# Replacements in a minibinder against a carboxymuconolactone decarboxylase-like protein

The target is a bacterial carboxymuconolactone decarboxylase-like domain-containing protein.

Target sequence: MSNLLTDNEATGKAKEVFDELKEKMGMVPNFFRAQAAVDQEWTAINLSRWKHIMHNERKLDRKTKELIALTVSLVNNCEYCCMAHEDAAKMAGASEDELNELRQVVELFQSFNAIADSLNVPCEI

Starting binder: NQALRNIVRQAYRFLLKPFIAFDILELSKEEAEAILQRLQDLLAEYQRVIGQLDSVSAQVLQGEQDIKDMIEFTKRKIREVEAAEAN

Folding the sequences together gives this model.
């Protein structure tokens, strides 16, 4: 796939990000290695964004956030993200039954979006 | 290097990731030590496969380091479990 920055190549901001990810997750995900290979500051910015949105306790709980992320991943057909967020949702407490229901909801509204678009349904509200 | 990628994937996705994901799960010391042993076995297999290669890319060396990092992480978590069990 993409060039993945190794630990030996990581300096400055990328090294700081990799050290934090190893401490918190036990390894550096390839997603961050790919970003760091392009721009080491970019990966630092995105870890900060991820922590603010996904890690910090805000209004939506982690399970809900991961299910939303999984939905986006399924709609965009991103295999890497589907695998990551399915696992993260399970880790946050999602059952297999809940994941199956989510898959049905996603399919239903992909279908309904196609219906609305193909029939040019005007919005009355 | 499909075999090598499979070893790293096995270590992370099937052994370590469920363990990390469940800071909210209580693993017994025995369960965590079993995970550690499996990671050490996977590292040994990874190193054996590397030893059979004519040359080793930077990505292959990174895979070896990833497994070592997972082992160190698991050892740290075992020490945390031991500390929590001591009263």
């Amino acid at each position: 796939m993409s060039n993945l920055l190794t630990d030996n190549e990581a300096t400055g901001k990328a090294k700081e990000v990799f050290d934090e990810l190893k401490e918190k997750m036990g390894m550096v995900p390839n997603f961050f290695r790919a970003q760091a290979a392009v721009d080491q500051e970019w990966t630092a910015i995105n870890l900060s964004r991820w922590k603010h949105i996904m890690h910090n306790e805000r209004k939506l709980d982690r399970k809900t956030k991961e299910l939303i992320a999984l939905t986006v991943s399924l709609v965009n057909n991103c295999e890497y993200c589907c695998m990551a967020h399915e696992d993260a949702a399970k880790m946050a407490g999602a059952s297999e039954d809940e994941l199956n229901e989510l898959r049905q909801v996603v399919e239903l509204f992909q279908s309904f979006n196609a219906i609305a678009d193909s029939l040019n349904v005007p919005c009355e509200i | 290097n499909q075999a090598l990628r499979n070893i790293v994937r096995q270590a992370y996705r099937f052994l370590l990731k469920p363990f990390i994901a469940f800071d909210i799960l209580e693993l017994s010391k025995e369960e965590a030590e079993a995970i550690l042993q499996r990671l050490q076995d996977l590292l040994a297999e990874y190193q054996r496969v590397i030893g059979q290669l004519d040359s080793v890319s930077a990505q292959v060396l990174q895979g070896e380091q990833d497994i070592k990092d997972m082992i160190e992480f698991t050892k740290r978590k075992i020490r945390e479990v031991e500390a929590a069990e001591a009263n």

All structures and effects described here come from computation, and none has been measured in an experiment.

## Tyr12→Met/Ile20→Met/Phe73→Val

Binder Tyr12 hydrogen-bonds to the backbone of target Met25 and rests on Met27. Binder Ile20 touches target Met25, and binder Phe73 covers target Met25 and Gly26. The predicted effect is negative, and the starting design stays. The mutant cannot be placed reliably. Losing the aromatic rings may weaken packing, but no single replacement can be blamed.

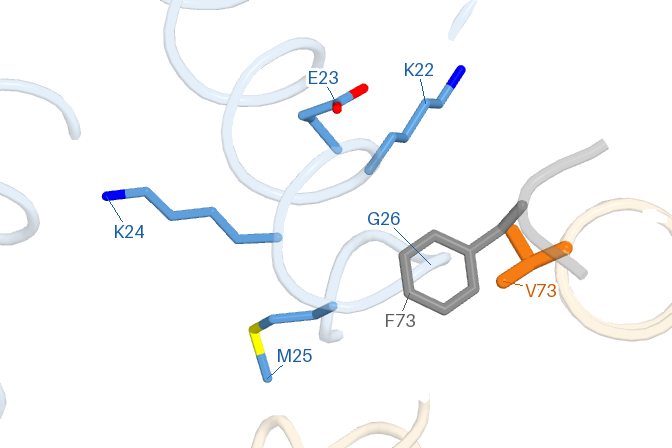
Phe73→Val beside target Lys22 through Gly26, with the old side chain gray, the new one orange and target residues blue. Dashes in these pictures mark polar contacts in a single prediction; the discussion ignores those that don't recur across predictions.

## Ile24→Ser/Ala58→Tyr

Binder Ile24 grazes target Met91, and binder Ala58 grazes target Thr6. This pair has an essentially neutral predicted effect and is not kept. Ser24 makes no lasting contact, while Tyr58 only brushes target Thr6 and Asn8. The binder shifts, moving its Ile20 from target Met25 to Ala88 and Met91 and breaking its Tyr12 hydrogen bond, so gains and losses may cancel.

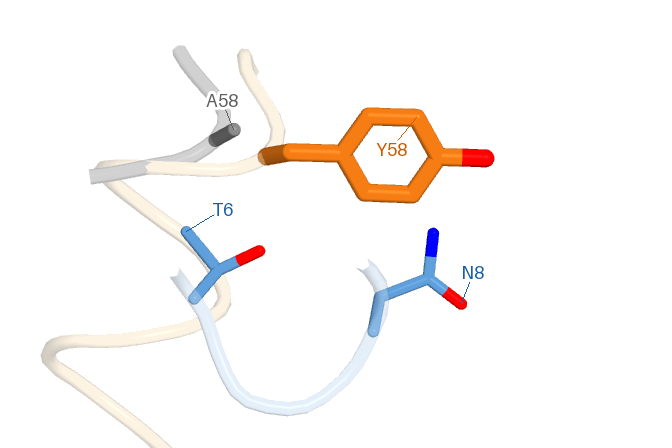
Ala58→Tyr near target Thr6 and Asn8.

## Arg13→Met/Lys17→Val/Asp66→Pro

Binder Arg13 and Lys17 form salt bridges with target Asp87 and touch target Met83 and Met91, respectively. Binder Asp66 pairs with target Arg33. Replacing them together is negative in the prediction, and no dependable pose emerges. The mutant removes the charges behind these bridges, and proline probably also disturbs helix 3.

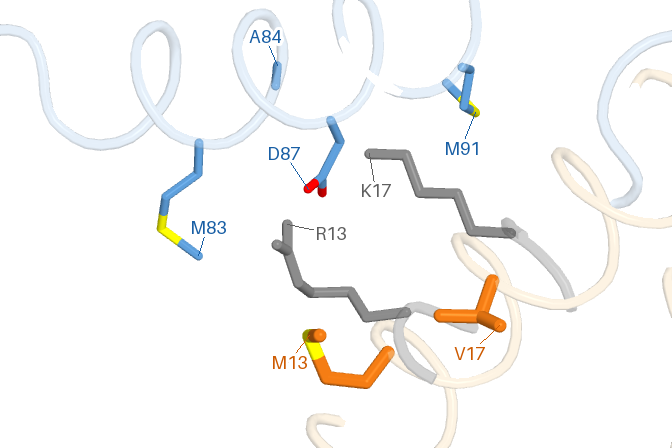
Arg13→Met and Lys17→Val, overlaid on the earlier pose, with target Met83, Ala84, Asp87 and Met91.

## Phe73→His

Phe73, in binder helix 3, lies against target Met25 and Gly26. The predicted effect of histidine here is negative, and the binding position becomes uncertain. In the starting design, a smaller, more polar ring may cover this patch less well.

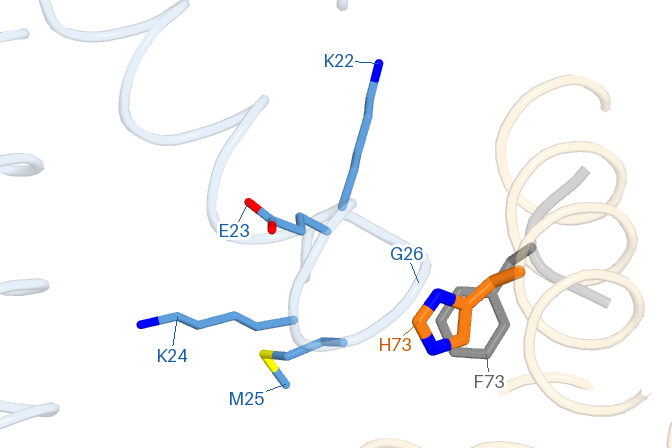
Phe73→His beside target Lys22 through Gly26.

## Arg13→Leu

In binder helix 1, Arg13 leans on target Met83 and pairs with Asp87. The predicted effect is about neutral, and arginine stays. Although the mutant lacks a trustworthy pose, the result suggests that this salt bridge is not decisive.

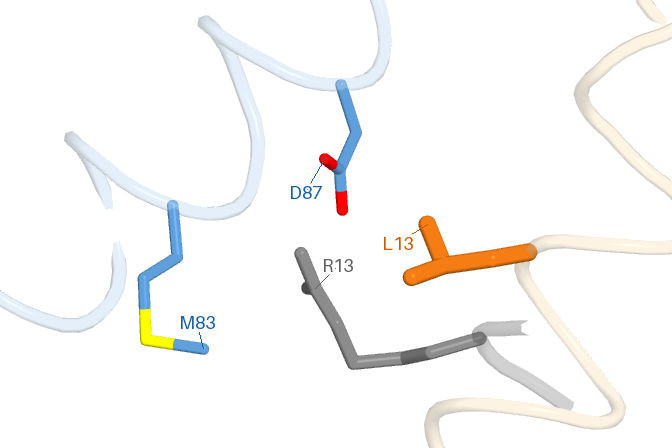
Arg13→Leu with target Met83 and Asp87.

## Ile20→Arg/Asp69→Glu/Phe73→Asp

Binder Ile20 and Phe73 both touch target Met25, while binder Asp69 bridges to target Lys22 and sits near the like-charged Asp7. The prediction shows a negative effect, with no well-defined complex. Putting charges where hydrophobic side chains met a methionine is a plausible cause.

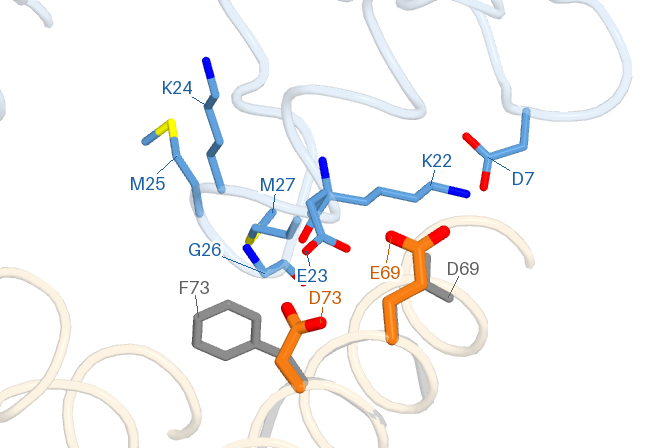
Asp69→Glu and Phe73→Asp, overlaid on the earlier pose, with target Asp7 and Lys22 through Met27.

## Asp23→Glu

Asp23, in binder helix 1, has no consistent contact with the target. The predicted effect is strongly positive, making this the best design so far.

Binder Glu23 lies against target Met25, Trp50 and His55, hydrogen-bonds to His55 and forms a salt bridge with Arg62. The charge is unchanged, so the likely gain is reach: an extra methylene lets the carboxylate meet its partners and adds surface for packing. The binder also shifts. Its Leu15 meets target Met27, its Phe19 meets target Leu21, and its Tyr12 leaves target Met25 and Met27 for Asn30.

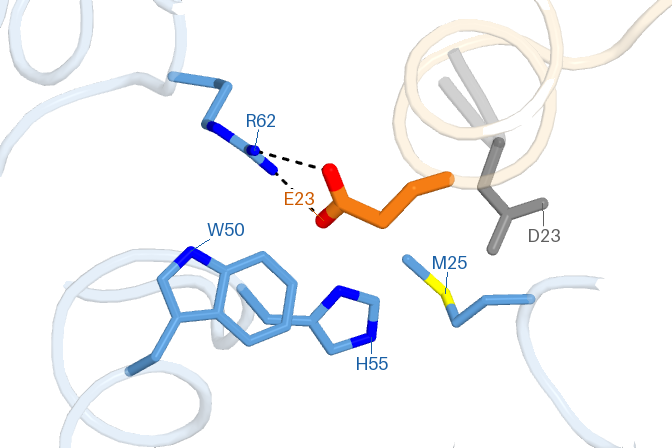
Asp23→Glu, with the old binder overlaid on the new pose, among target Met25, Trp50, His55 and Arg62.

## Tyr12→Glu

Binder Tyr12 now rests on target Asn30 and Tyr80. Glutamate has a positive predicted effect and is carried forward. It only skims target Asn30, and a backbone hydrogen bond between binder Met70 and target Gly26 disappears, so the contacts do not explain the gain.

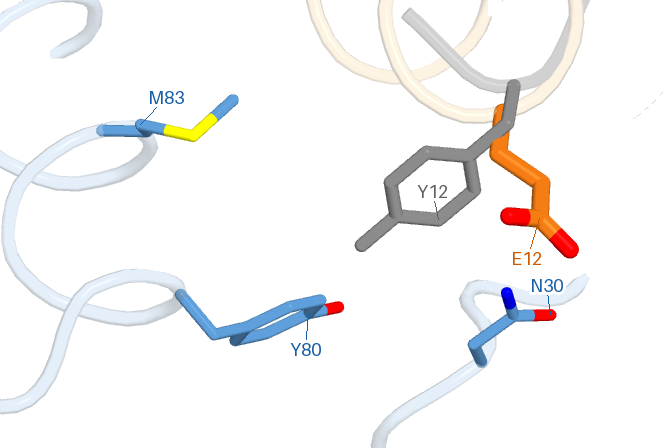
Tyr12→Glu near target Asn30, Tyr80 and Met83.

## Leu25→Glu/Gln59→Met/Met70→Gln

Leu25, in a binder loop, touches target Met91. Binder Gln59 hydrogen-bonds to the backbone of target Leu4, and binder Met70 covers target Gly26 and Met27. Here the predicted effect is strongly negative, and the pose is unresolved. Polar side chains probably suit the target methionines poorly, and a methionine side chain cannot donate the hydrogen bond that glutamine did.

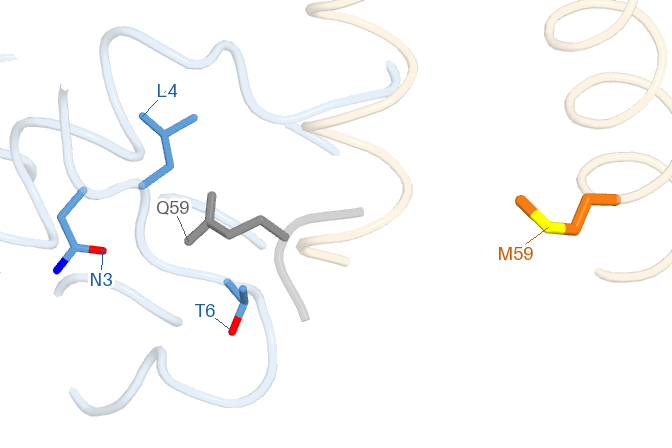
Gln59→Met, overlaid on the earlier pose, with target Asn3, Leu4 and Thr6.

## Glu72→Gln

Glu72, in binder helix 3, makes no persistent target contact. Its replacement has a negative predicted effect and is dropped. Gln72 also stays off the target, while binder Leu16 gains contact with target Pro29. Neither observation accounts for the loss.

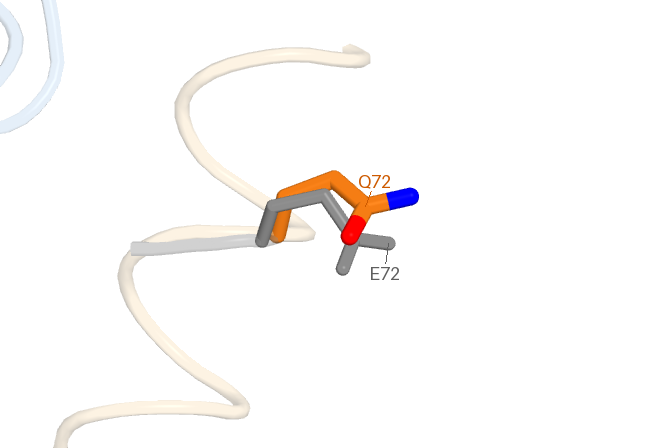
Glu72→Gln, with no target residue near enough to draw.

## Glu23→Asp/Phe73→His

Binder Glu23 bonds to target His55 and Arg62, and binder Phe73 now spans target Glu23 through Gly26. The predicted effect is large and negative, with no reliable placement. The shorter aspartate probably falls short of its partners, although histidine may contribute to the loss.

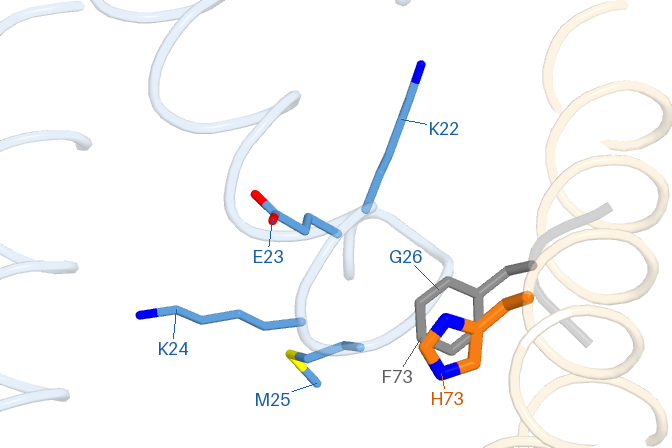
Phe73→His with target Lys22 through Gly26.

## Glu23→Arg/Leu25→Arg/Gln62→Lys

Binder Glu23 pairs with target Arg62, and binder Leu25 touches target Met91. Binder Gln62 hydrogen-bonds to target Asp7 and lies against Thr6 and Arg33. A strongly negative effect is predicted, and the new contacts cannot be assigned. Arginine at binder position 23 may repel target Arg62, while the other replacements could disrupt packing and hydrogen bonding.

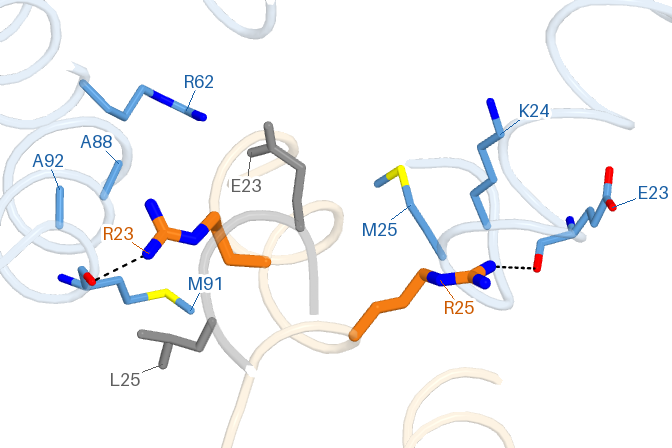
Glu23→Arg and Leu25→Arg near target Met25, Arg62, Ala88, Met91 and Ala92.

## Pro18→Val/Phe73→His

Pro18, in binder helix 1, has no stable target contact, and binder Phe73 lies along target Glu23 through Gly26. The predicted effect is positive, and both replacements enter the best design so far.

Val18 remains off the target. His73 hydrogen-bonds to the backbone of target Lys22 and touches Lys24, Met25 and Gly26. Binder Glu12 gains a hydrogen bond to target Asn30, and binder Leu16 trades target Ala84 for Pro29 and Tyr80. Removing proline may regularize helix 1, and the histidine bond may help in this pose. Histidine alone was unfavorable in the starting design, however, so its share is uncertain.

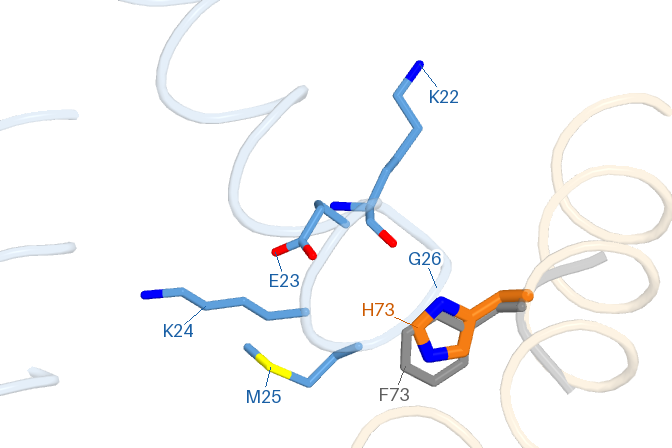
Phe73→His alongside target Lys22 through Gly26.

## Leu15→Lys/Phe22→Met/Glu23→Met

Binder Leu15 rests on target Met27, binder Phe22 grazes target Met25, and binder Glu23 bonds to target His55 and Arg62. This mutant's predicted effect is strongly negative. Met23 still touches target Met25 and Trp50 but loses the polar bonds, and Lys15 hardly reaches target Met27. Closer packing of Met22 against target Met25 apparently cannot compensate.

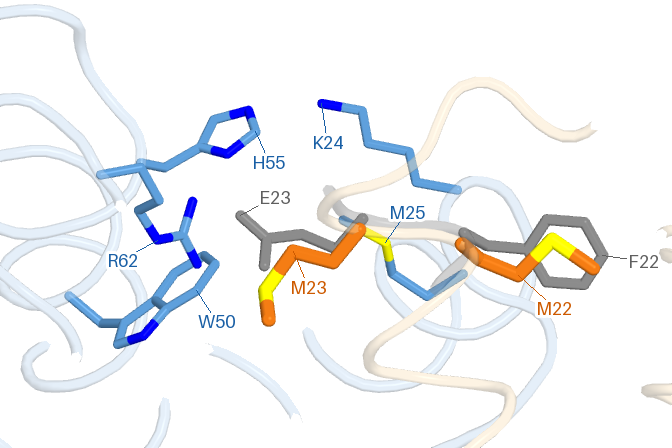
Glu23→Met and Phe22→Met with target Lys24, Met25, Trp50, His55 and Arg62.

## Leu16→Ile/His73→Phe

Binder Leu16 touches target Pro29 and Tyr80, while binder His73 bonds to the backbone of target Lys22. The predicted effect is negligible, and neither replacement is kept. Ile16 retains only target Pro29, and Phe73 covers target Lys24 through Gly26 without the hydrogen bond. Either ring seems workable in this setting.

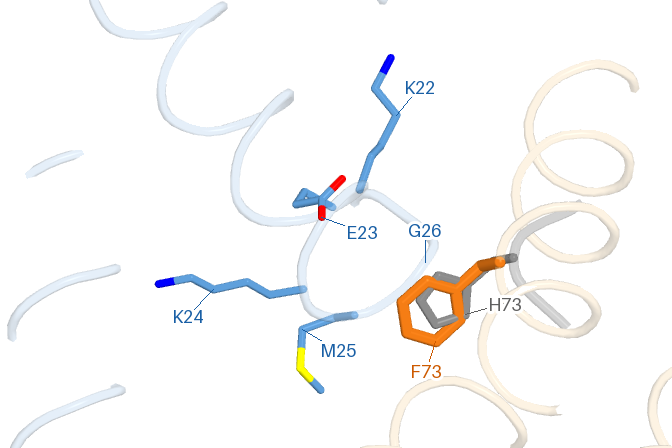
His73→Phe beside target Lys22 through Gly26.

## Glu23→Met/His73→Arg

Binder Glu23 engages target Met25, Trp50, His55 and Arg62, and binder His73 contacts target Lys22 and Lys24 through Gly26. Together the replacements give a negative predicted effect. Met23 keeps only target Trp50, while Arg73 touches target Gly26 and hydrogen-bonds to the backbone of target Glu23 and Lys24. Those bonds probably do not make up for the missing carboxylate.

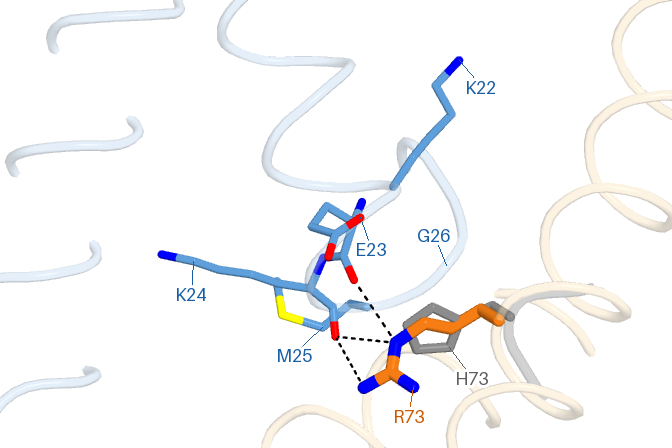
His73→Arg beside target Lys22 through Gly26.

## Glu30→Gly/Ala32→Leu/Ala58→Val

Glu30 and Ala32, in binder helix 2, have no regular target contact, and binder Ala58 brushes target Thr6. The effect is predicted to be positive, and all are kept. Gly30 and Leu32 remain off the interface and Val58 still only grazes target Thr6, which leaves the gain unexplained by contacts.

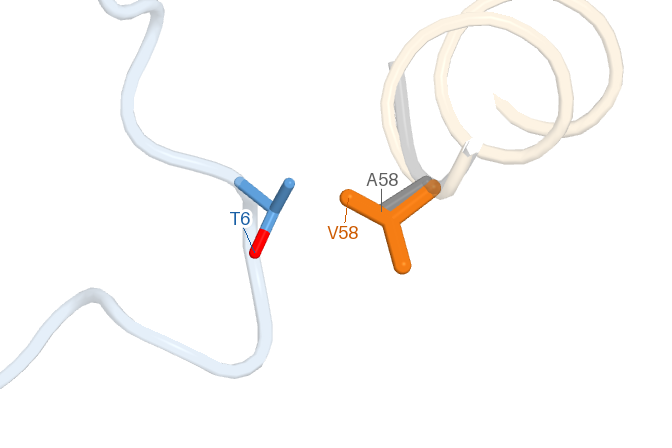
Ala58→Val near target Thr6.

## The final design and what the target favors

The best design overall carries Tyr12→Glu/Pro18→Val/Asp23→Glu/Glu30→Gly/Ala32→Leu/Ala58→Val/Phe73→His. Relative to the start, the predicted effect is strongly positive, and the interface is modelled with confidence.

Final binder: NQALRNIVRQAERFLLKVFIAFEILELSKGELEAILQRLQDLLAEYQRVIGQLDSVSVQVLQGEQDIKDMIEHTKRKIREVEAAEAN

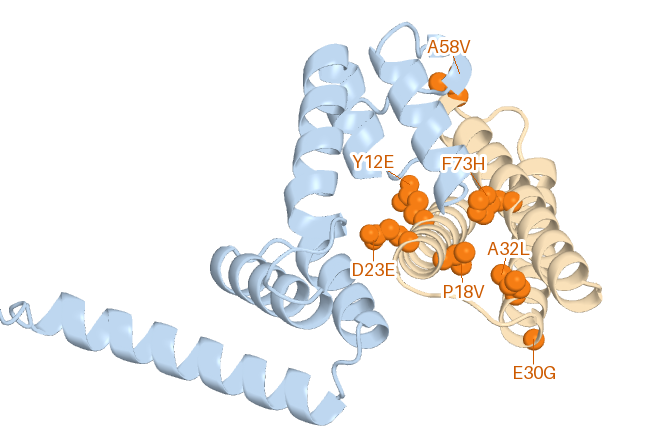
The whole final complex, with the target pale blue, the binder pale orange and side chains that differ from the start as orange spheres.

The predictions most clearly favor glutamate at binder position 23, where it reaches target His55 and Arg62. Aspartate appears too short, and every mutant with methionine or arginine there loses ground, though each has other replacements too.

Around that site, the modelled interface is largely hydrophobic. Binder Leu15, Leu16, Phe19, Phe22 and Met70 cover the region around target Met25, Met27 and Pro29, while binder Ile20, Ala21, Ile24 and Leu25 gather around target Met91. Binder position 73 appears to suit a ring, with histidine acceptable in the later designs. Polar contacts link binder Glu12 to target Asn30, binder Gln62 to target Asp7, and binder Asp66 to target Arg33.

On the less certain evidence of combined replacements, the predictions favor avoiding proline at binder helix positions 18 and 66, and keeping charged or strongly polar side chains out of binder positions 15, 20, 25 and 70, which face the target's methionines.